Substitutions in a nanobody designed against a Streptomyces restriction endonuclease

The starting design is a nanobody that rests its three CDR loops and part of its framework against a Streptomyces restriction endonuclease, possibly a single domain of the enzyme. Every structure and outcome described here is a computational prediction, and none is a laboratory measurement. Residues are numbered sequentially along each chain, not by an antibody scheme.

Target: MSATGFEQACADLLTRDGFLCPVRVGGAGDLGVDVSARDGEGRLLILQCKQYQNPVGSGHVQKFNGTARPHHGADIPVMVALNGFTQPAVDFAQHHGLILVGRSELKKWAHGQHLYDVIGLENAAL

Starting nanobody: QVQLQESGGGLVQPGGSLRLSCAASGSISRIELMGWYRQDPGKGRELVALINDRGRTKYAGSVKGRFTISRDNAKNTVYLEMSSLKPEDTAVYYCNAYIRTSGGPVEEFWGQGTQVTVSS

This is the structural model for those sequences.
Amino acid sequence: MSATGFEQACADLLTRDGFLCPVRVGGAGDLGVDVSARDGEGRLLILQCKQYQNPVGSGHVQKFNGTARPHHGADIPVMVALNGFTQPAVDFAQHHGLILVGRSELKKWAHGQHLYDVIGLENAAL
Amino acid sequence: QVQLQESGGGLVQPGGSLRLSCAASGSISRIELMGWYRQDPGKGRELVALINDRGRTKYAGSVKGRFTISRDNAKNTVYLEMSSLKPEDTAVYYCNAYIRTSGGPVEEFWGQGTQVTVSS
Repeated sequence: MSATGFEQACADLLTRDGFLCPVRVGGAGDLGVDVSARDGEGRLLILQCKQYQNPVGSGHVQKFNGTARPHHGADIPVMVALNGFTQPAVDFAQHHGLILVGRSELKKWAHGQHLYDVIGLENAAL
Repeated sequence: QVQLQESGGGLVQPGGSLRLSCAASGSISRIELMGWYRQDPGKGRELVALINDRGRTKYAGSVKGRFTISRDNAKNTVYLEMSSLKPEDTAVYYCNAYIRTSGGPVEEFWGQGTQVTVSS
């Protein structure tokens, strides 16, 4: 599966979950946003999607932490990694309140569970 | 064809009030989310307020307590009641909506904009 194919798969899952107008964000200068959508309450969801063969390290998570809310205005920034995250990346995200969707979360999400249930947020739109 | 038509803009003195309206027309199955953005010349659009199909609202911090969004589902219309207006509220106000078209997907729509000017 290509990087673009993985991003589209995440956008399709958001459509299935009832998010409004999920779109892949193209173009230079988008600073690591791959998919954006609004939920039924108007909250801005921003995904960065990594289809790396190895777990995503803390460097990528730190970079995303620096841009998602302050630059893009995200209400709910999420990093998705096809093959998960290293323990240092998980520790960083927990310490900074970042939301990670690794391999086990992605399996639940792909098999029909709503994203908010997978990551432990209340889904007022359901 | 879905269309959004804004009305109610104009010139008002500081401390004054205005009511903006936006009516959605065309092949509409369901309006999921409606609201308002505003834009100063040379700048990007800024969220002002949103309201969903169940009446839940979201406001920009700069307008909270002064602006009230509401909708009339029978008329497919959203309203923005603006009070205690300040010169900083001067902008073009755009209606925005996420609409499920008849037989189609949810799409995002924008109005043409209406000017609000707050000046002595």

The binder's Glu32 and Leu33 (CDR1) and Tyr98 (CDR3) gather around target Leu20, while framework Tyr37 hydrogen bonds to target Arg38. CDR2 covers the target's turn from Gly40 to Gly42, with Asn52 bonding to the backbone of Gly40 and Leu50 lying against Gly42. Binder Arg56 and Lys58 form salt bridges with target Glu41 and Asp75, respectively.

The first design changes leucine 33 to valine and arginine 56 to tyrosine, and predicted affinity falls sharply. No reliable pose emerges. Valine may be too short to span target Leu20 and Gly42 as leucine does, and tyrosine cannot form the salt bridge to Glu41, but the two effects cannot be separated.

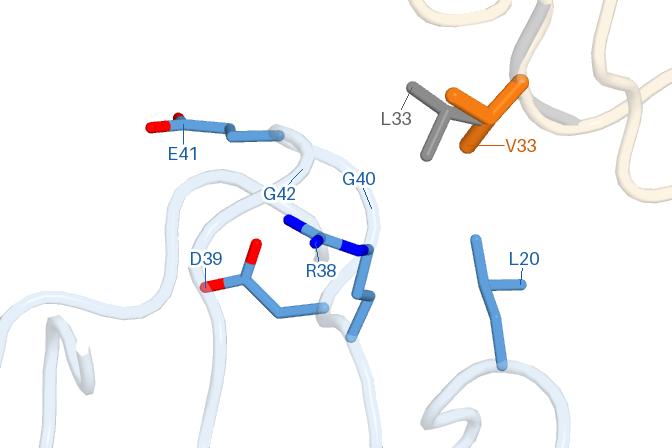
Leucine 33 to valine, overlaid on the earlier pose near target Leu20 and Gly42, with the old side chain gray, the new one orange and target residues blue. The close-ups each come from a single predicted structure, whose polar contacts are dashed; the text follows the consensus of the predictions, so the two can differ.

With leucine 33 to valine and arginine 56 to lysine, the modelled interaction loses much of its strength against the current lead, still the starting design. Lysine preserves the charge facing target Glu41, yet the binder again cannot be placed with confidence. Suspicion falls on the shared valine, although lysine may also be a poor replacement for arginine.

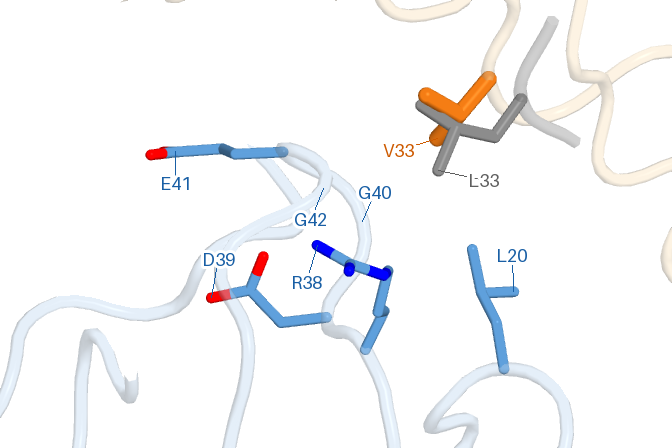
Leucine 33 to valine beside target Leu20 and Arg38 through Gly42.

Changing glutamate 32 to proline likely enhances binding, according to the model. Proline lies against target Leu20 as glutamate did, and binder Leu50 gains contact with target Arg38. Removing a charge beside a hydrophobic residue may help, as may stiffening CDR1. This design becomes the current lead.

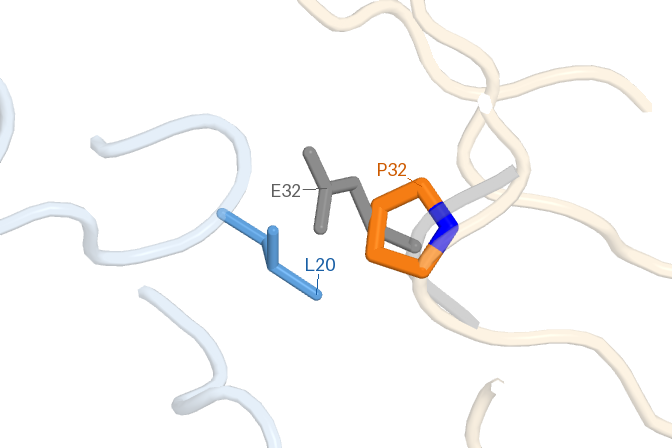
Glutamate 32 to proline beside target Leu20.

The tyrosine 98 to leucine variant is predicted to bind far less tightly than the current lead. The tyrosine touches target Leu20, Cys21 and Arg38, and with leucine the pose becomes uncertain. In these surroundings, the smaller side chain apparently cannot stand in for the ring.

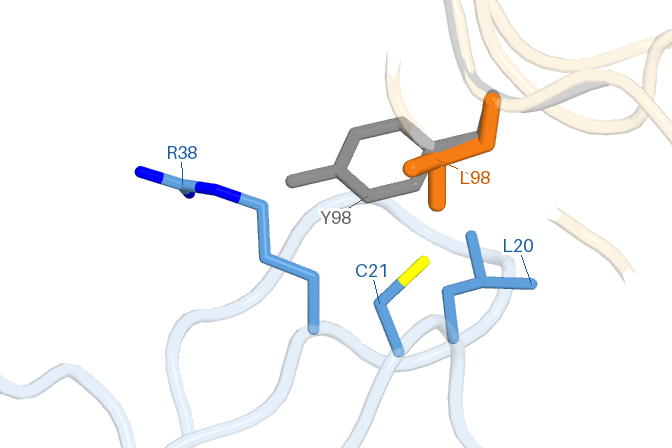
Tyrosine 98 to leucine, overlaid on the earlier pose at target Leu20, Cys21 and Arg38.

For proline 105 to arginine, the computed verdict is neutral. Neither residue at this CDR3 position makes lasting contact with the target, which probably explains the indifference. The lead keeps its proline.

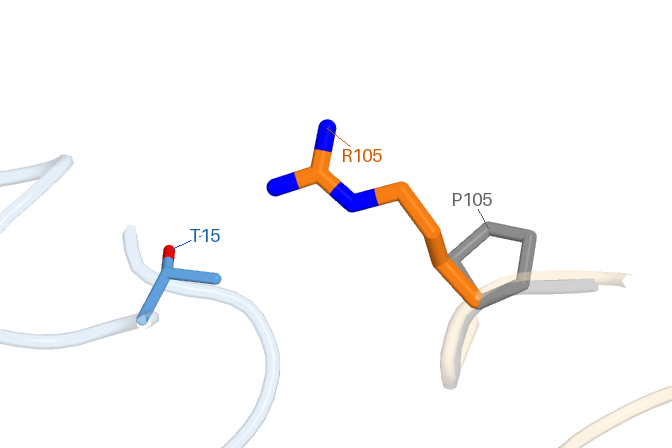
Proline 105 to arginine near target Thr15.

Combining leucine 50 to methionine with tyrosine 98 to serine gives what is probably a much worse binder. No dependable pose remains. Serine removes most of the surface that met target Leu20, while the more flexible methionine replaces a leucine seated on Arg38 and Gly42. Either could contribute.

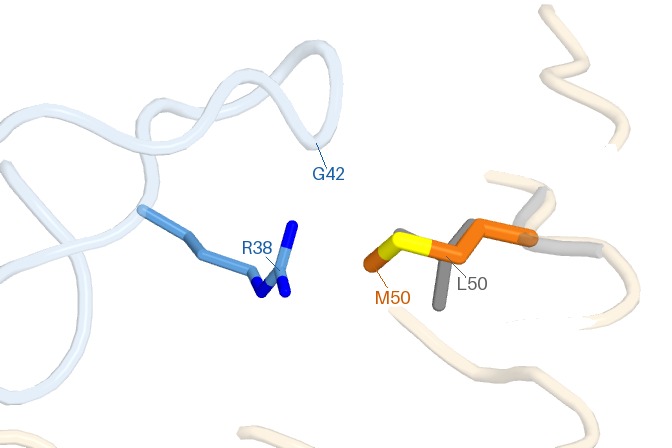
Leucine 50 to methionine, overlaid on the earlier pose at target Arg38 and Gly42.

Under arginine 56 to phenylalanine, predicted affinity drops steeply and the binder's placement becomes doubtful. In the current lead this arginine only grazes target Glu41, so its contacts do not explain so large a loss. Its charge may still matter beside the acidic residue.

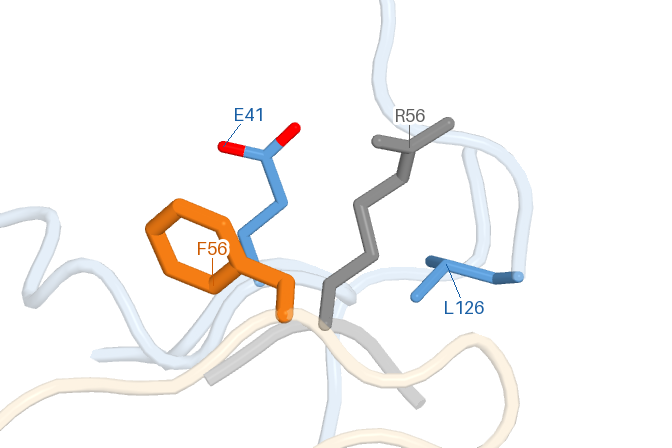
Arginine 56 to phenylalanine near target Glu41 and Leu126.

The tyrosine 98 to aspartate variant makes a far weaker modelled interaction than the lead, with no clear pose. The ring's contacts with target Leu20, Cys21 and Arg38 give way to a short, charged group. Burying a carboxylate against Leu20 would presumably cost more than nearby Arg38 could repay.

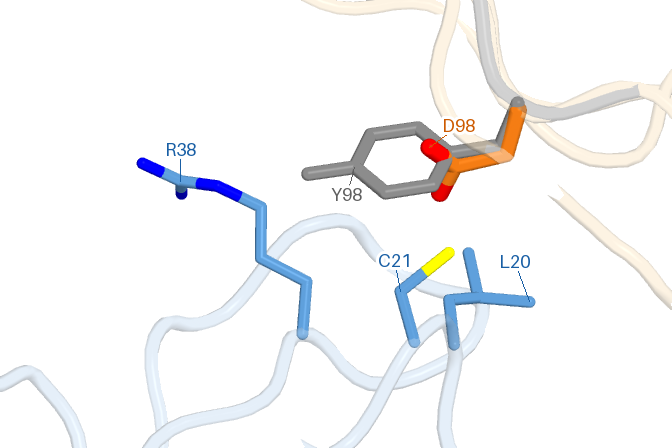
Tyrosine 98 to aspartate, overlaid on the earlier pose at target Leu20, Cys21 and Arg38.

The model suggests that arginine 56 to glutamate with lysine 58 to histidine greatly diminishes binding. It finds no convincing arrangement for the pair. Glutamate would bring a like charge toward target Glu41, and histidine, shorter and mostly neutral, is ill suited to the lysine's salt bridge with Asp75.

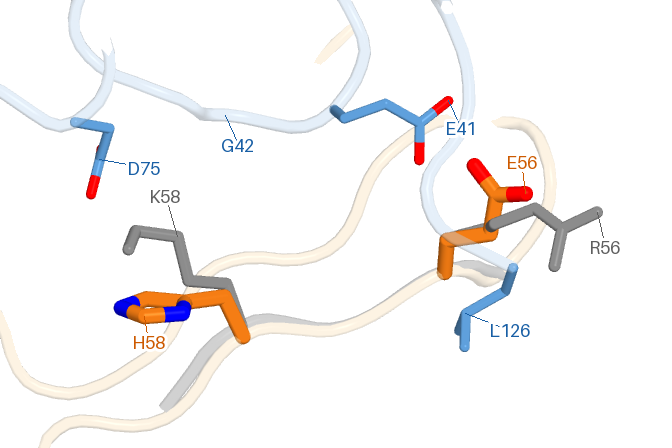
Arginine 56 to glutamate and lysine 58 to histidine, overlaid on the earlier pose near target Glu41 and Asp75.

With asparagine 96 to glycine and tyrosine 98 to leucine, the complex is predicted to be far tighter than that of the current lead. The pose shifts. Leu98 meets target Gly18, Phe19 and Leu20, and Gly96 brushes Leu20, where asparagine had no stable contact. Binder Arg30 now rests on target Ala125 and hydrogen bonds to the backbone of Ala124 and Ala125. In exchange, binder Pro32 leaves Leu20, and Tyr37 and Asn52 give up their bonds to Arg38 and Gly40.

Because leucine 98 alone fared badly, its value evidently depends on the glycine, which may make room for the new seating. Glycine alone is untested. Both substitutions are carried forward in the new lead.

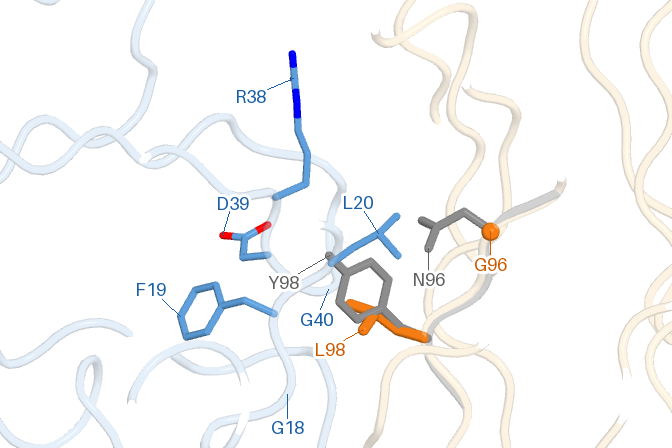
Asparagine 96 to glycine and tyrosine 98 to leucine at target Gly18, Phe19 and Leu20, with the old binder overlaid on the new pose.

For leucine 50 to serine with arginine 54 to methionine, the computed verdict is a heavy loss, and the pose is unresolved. Binder Arg54 only skims target Ala124, whereas Leu50 sits against Arg38 and Gly42. Losing that hydrophobic packing is a plausible cause, though it is not isolated.

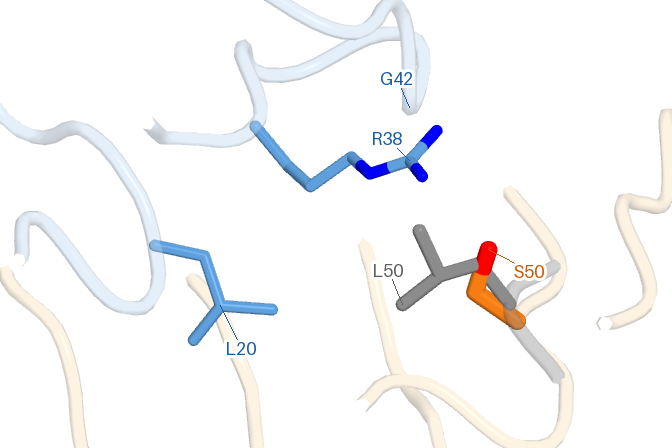
Leucine 50 to serine, overlaid on the earlier pose near target Leu20, Arg38 and Gly42.

Arginine 54 to leucine with glutamate 108 to asparagine probably makes a much poorer binder. Leu54 loses the arginine's slight contact with target Ala124. Asn108 touches target Leu20 but lacks the glutamate's hydrogen bond to the Cys21 backbone, perhaps because it is a carbon shorter. Binder Leu33 also parts from Gly40, and Asn52 loses a bond to the backbone of Glu41.

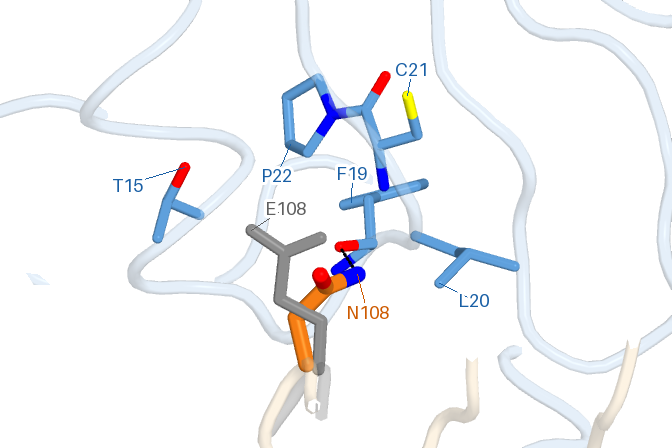
Glutamate 108 to asparagine near target Leu20 and Cys21.

Under glycine 96 to histidine and valine 106 to proline, expected affinity moves far downward, and no pose is trustworthy. Histidine may crowd target Leu20 where glycine left space. Proline could distort CDR3 where valine lightly touches target Gly18 and Ala125.

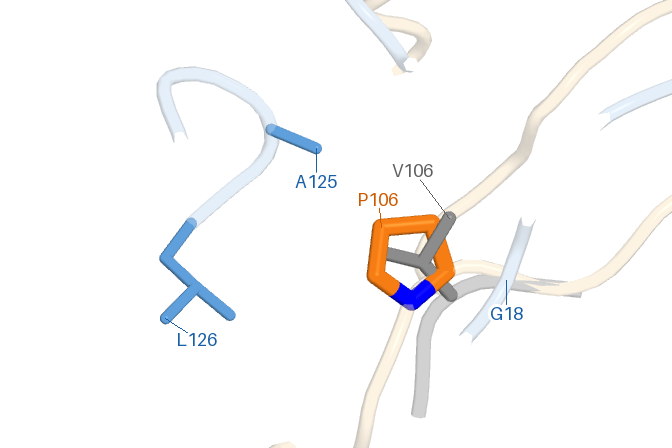
Valine 106 to proline, overlaid on the earlier pose near target Gly18 and Ala125.

With arginine 54 to lysine and lysine 58 to histidine, the predicted interaction is much weaker than the lead's, and its geometry is uncertain. Binder Lys58 lies on target Gly42 and pairs with Asp75, despite the like charge of nearby Arg38. Losing that salt bridge could outweigh any relief from repulsion. However, every substitution of Arg54 has also accompanied a loss, so its faint contact with Ala124 may understate its role.

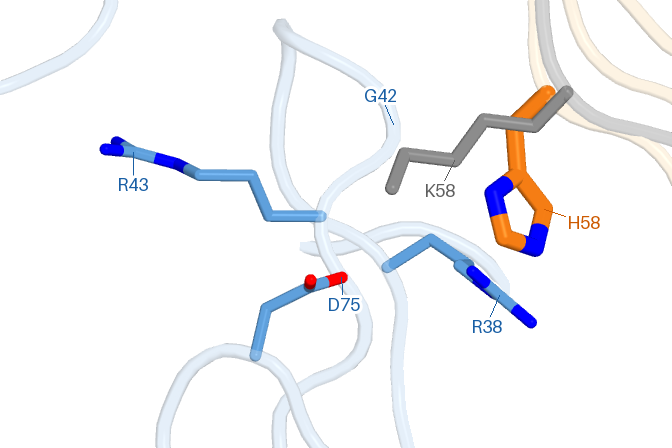
Lysine 58 to histidine near target Arg38, Gly42 and Asp75.

By the model's account, glutamate 108 to glutamine likely improves binding. Glutamine retains the hydrogen bond to the backbone of target Cys21 and adds packing against Leu20, although binder Leu33 loses contact with Gly40. A neutral amide with glutamate's reach plausibly suits this hydrophobic neighborhood better than a charge. The substitution joins the lead.

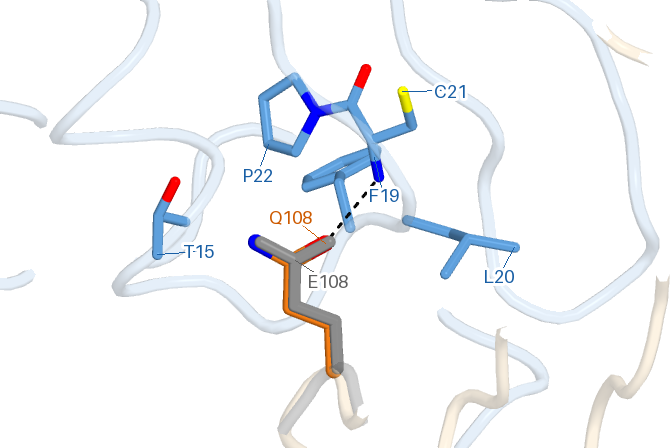
Glutamate 108 to glutamine near target Leu20 and Cys21.

The leucine 33 to tryptophan variant is expected to bind far less tightly than the current lead, and it has no well-defined pose. Leucine fits against target Leu20 and Gly42, where the indole ring is probably too large. Taken with the valine designs, this suggests a narrow tolerance for size.

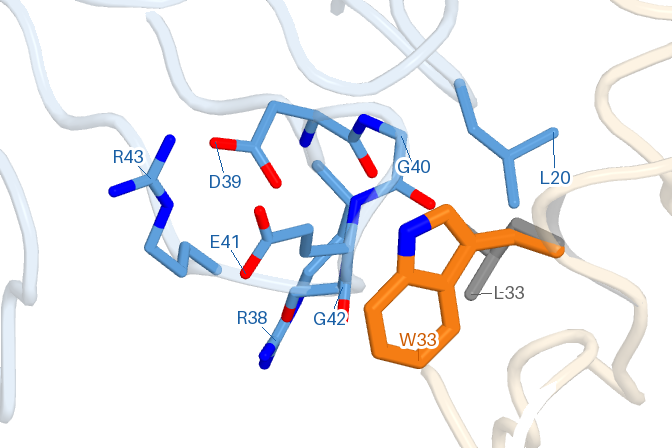
Leucine 33 to tryptophan, overlaid on the earlier pose near target Leu20 and Gly42.

The best design overall therefore carries glutamate 32 to proline, asparagine 96 to glycine, tyrosine 98 to leucine and glutamate 108 to glutamine. It has a confidently modelled interface and is predicted to bind far better than the starting design.

Final nanobody: QVQLQESGGGLVQPGGSLRLSCAASGSISRIPLMGWYRQDPGKGRELVALINDRGRTKYAGSVKGRFTISRDNAKNTVYLEMSSLKPEDTAVYYCGALIRTSGGPVEQFWGQGTQVTVSS

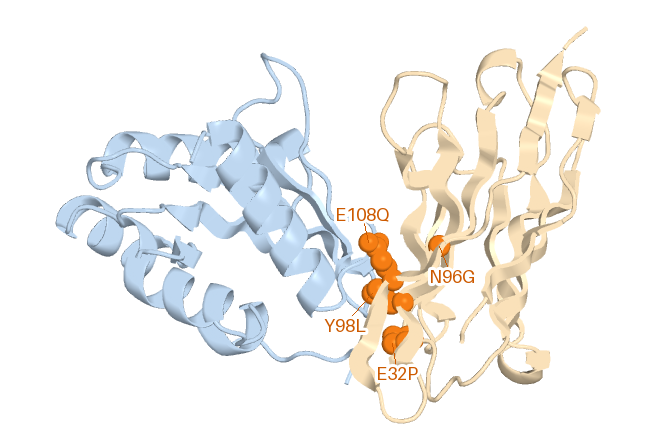
The final complex, with the target pale blue, the binder pale orange and side chains that differ from the start as orange spheres.

The predictions favor a binder that surrounds target Leu20 with uncharged side chains, here Leu33, Tyr37, Leu98, Gln108 and Trp110. Leucine at 98 is favored when paired with glycine at 96, and position 108 appears to need enough length to bond to the Cys21 backbone. Around this center, binder Arg30 bonds to the target's backbone from Ala124 to Leu126, while Pro32 and Val106 rest on Ala125. In CDR2, Leu50 covers target Arg38, Asn52 bonds to the Glu41 backbone, and Lys58 supplies a positive charge for Asp75.

The predictions disfavor tryptophan at binder position 33, small polar or acidic residues at 98, and phenylalanine in place of Arg56. On weaker evidence from paired substitutions, they also argue against valine at 33, bulk at 96, proline at 106, and replacing Leu50, Arg54 or Lys58.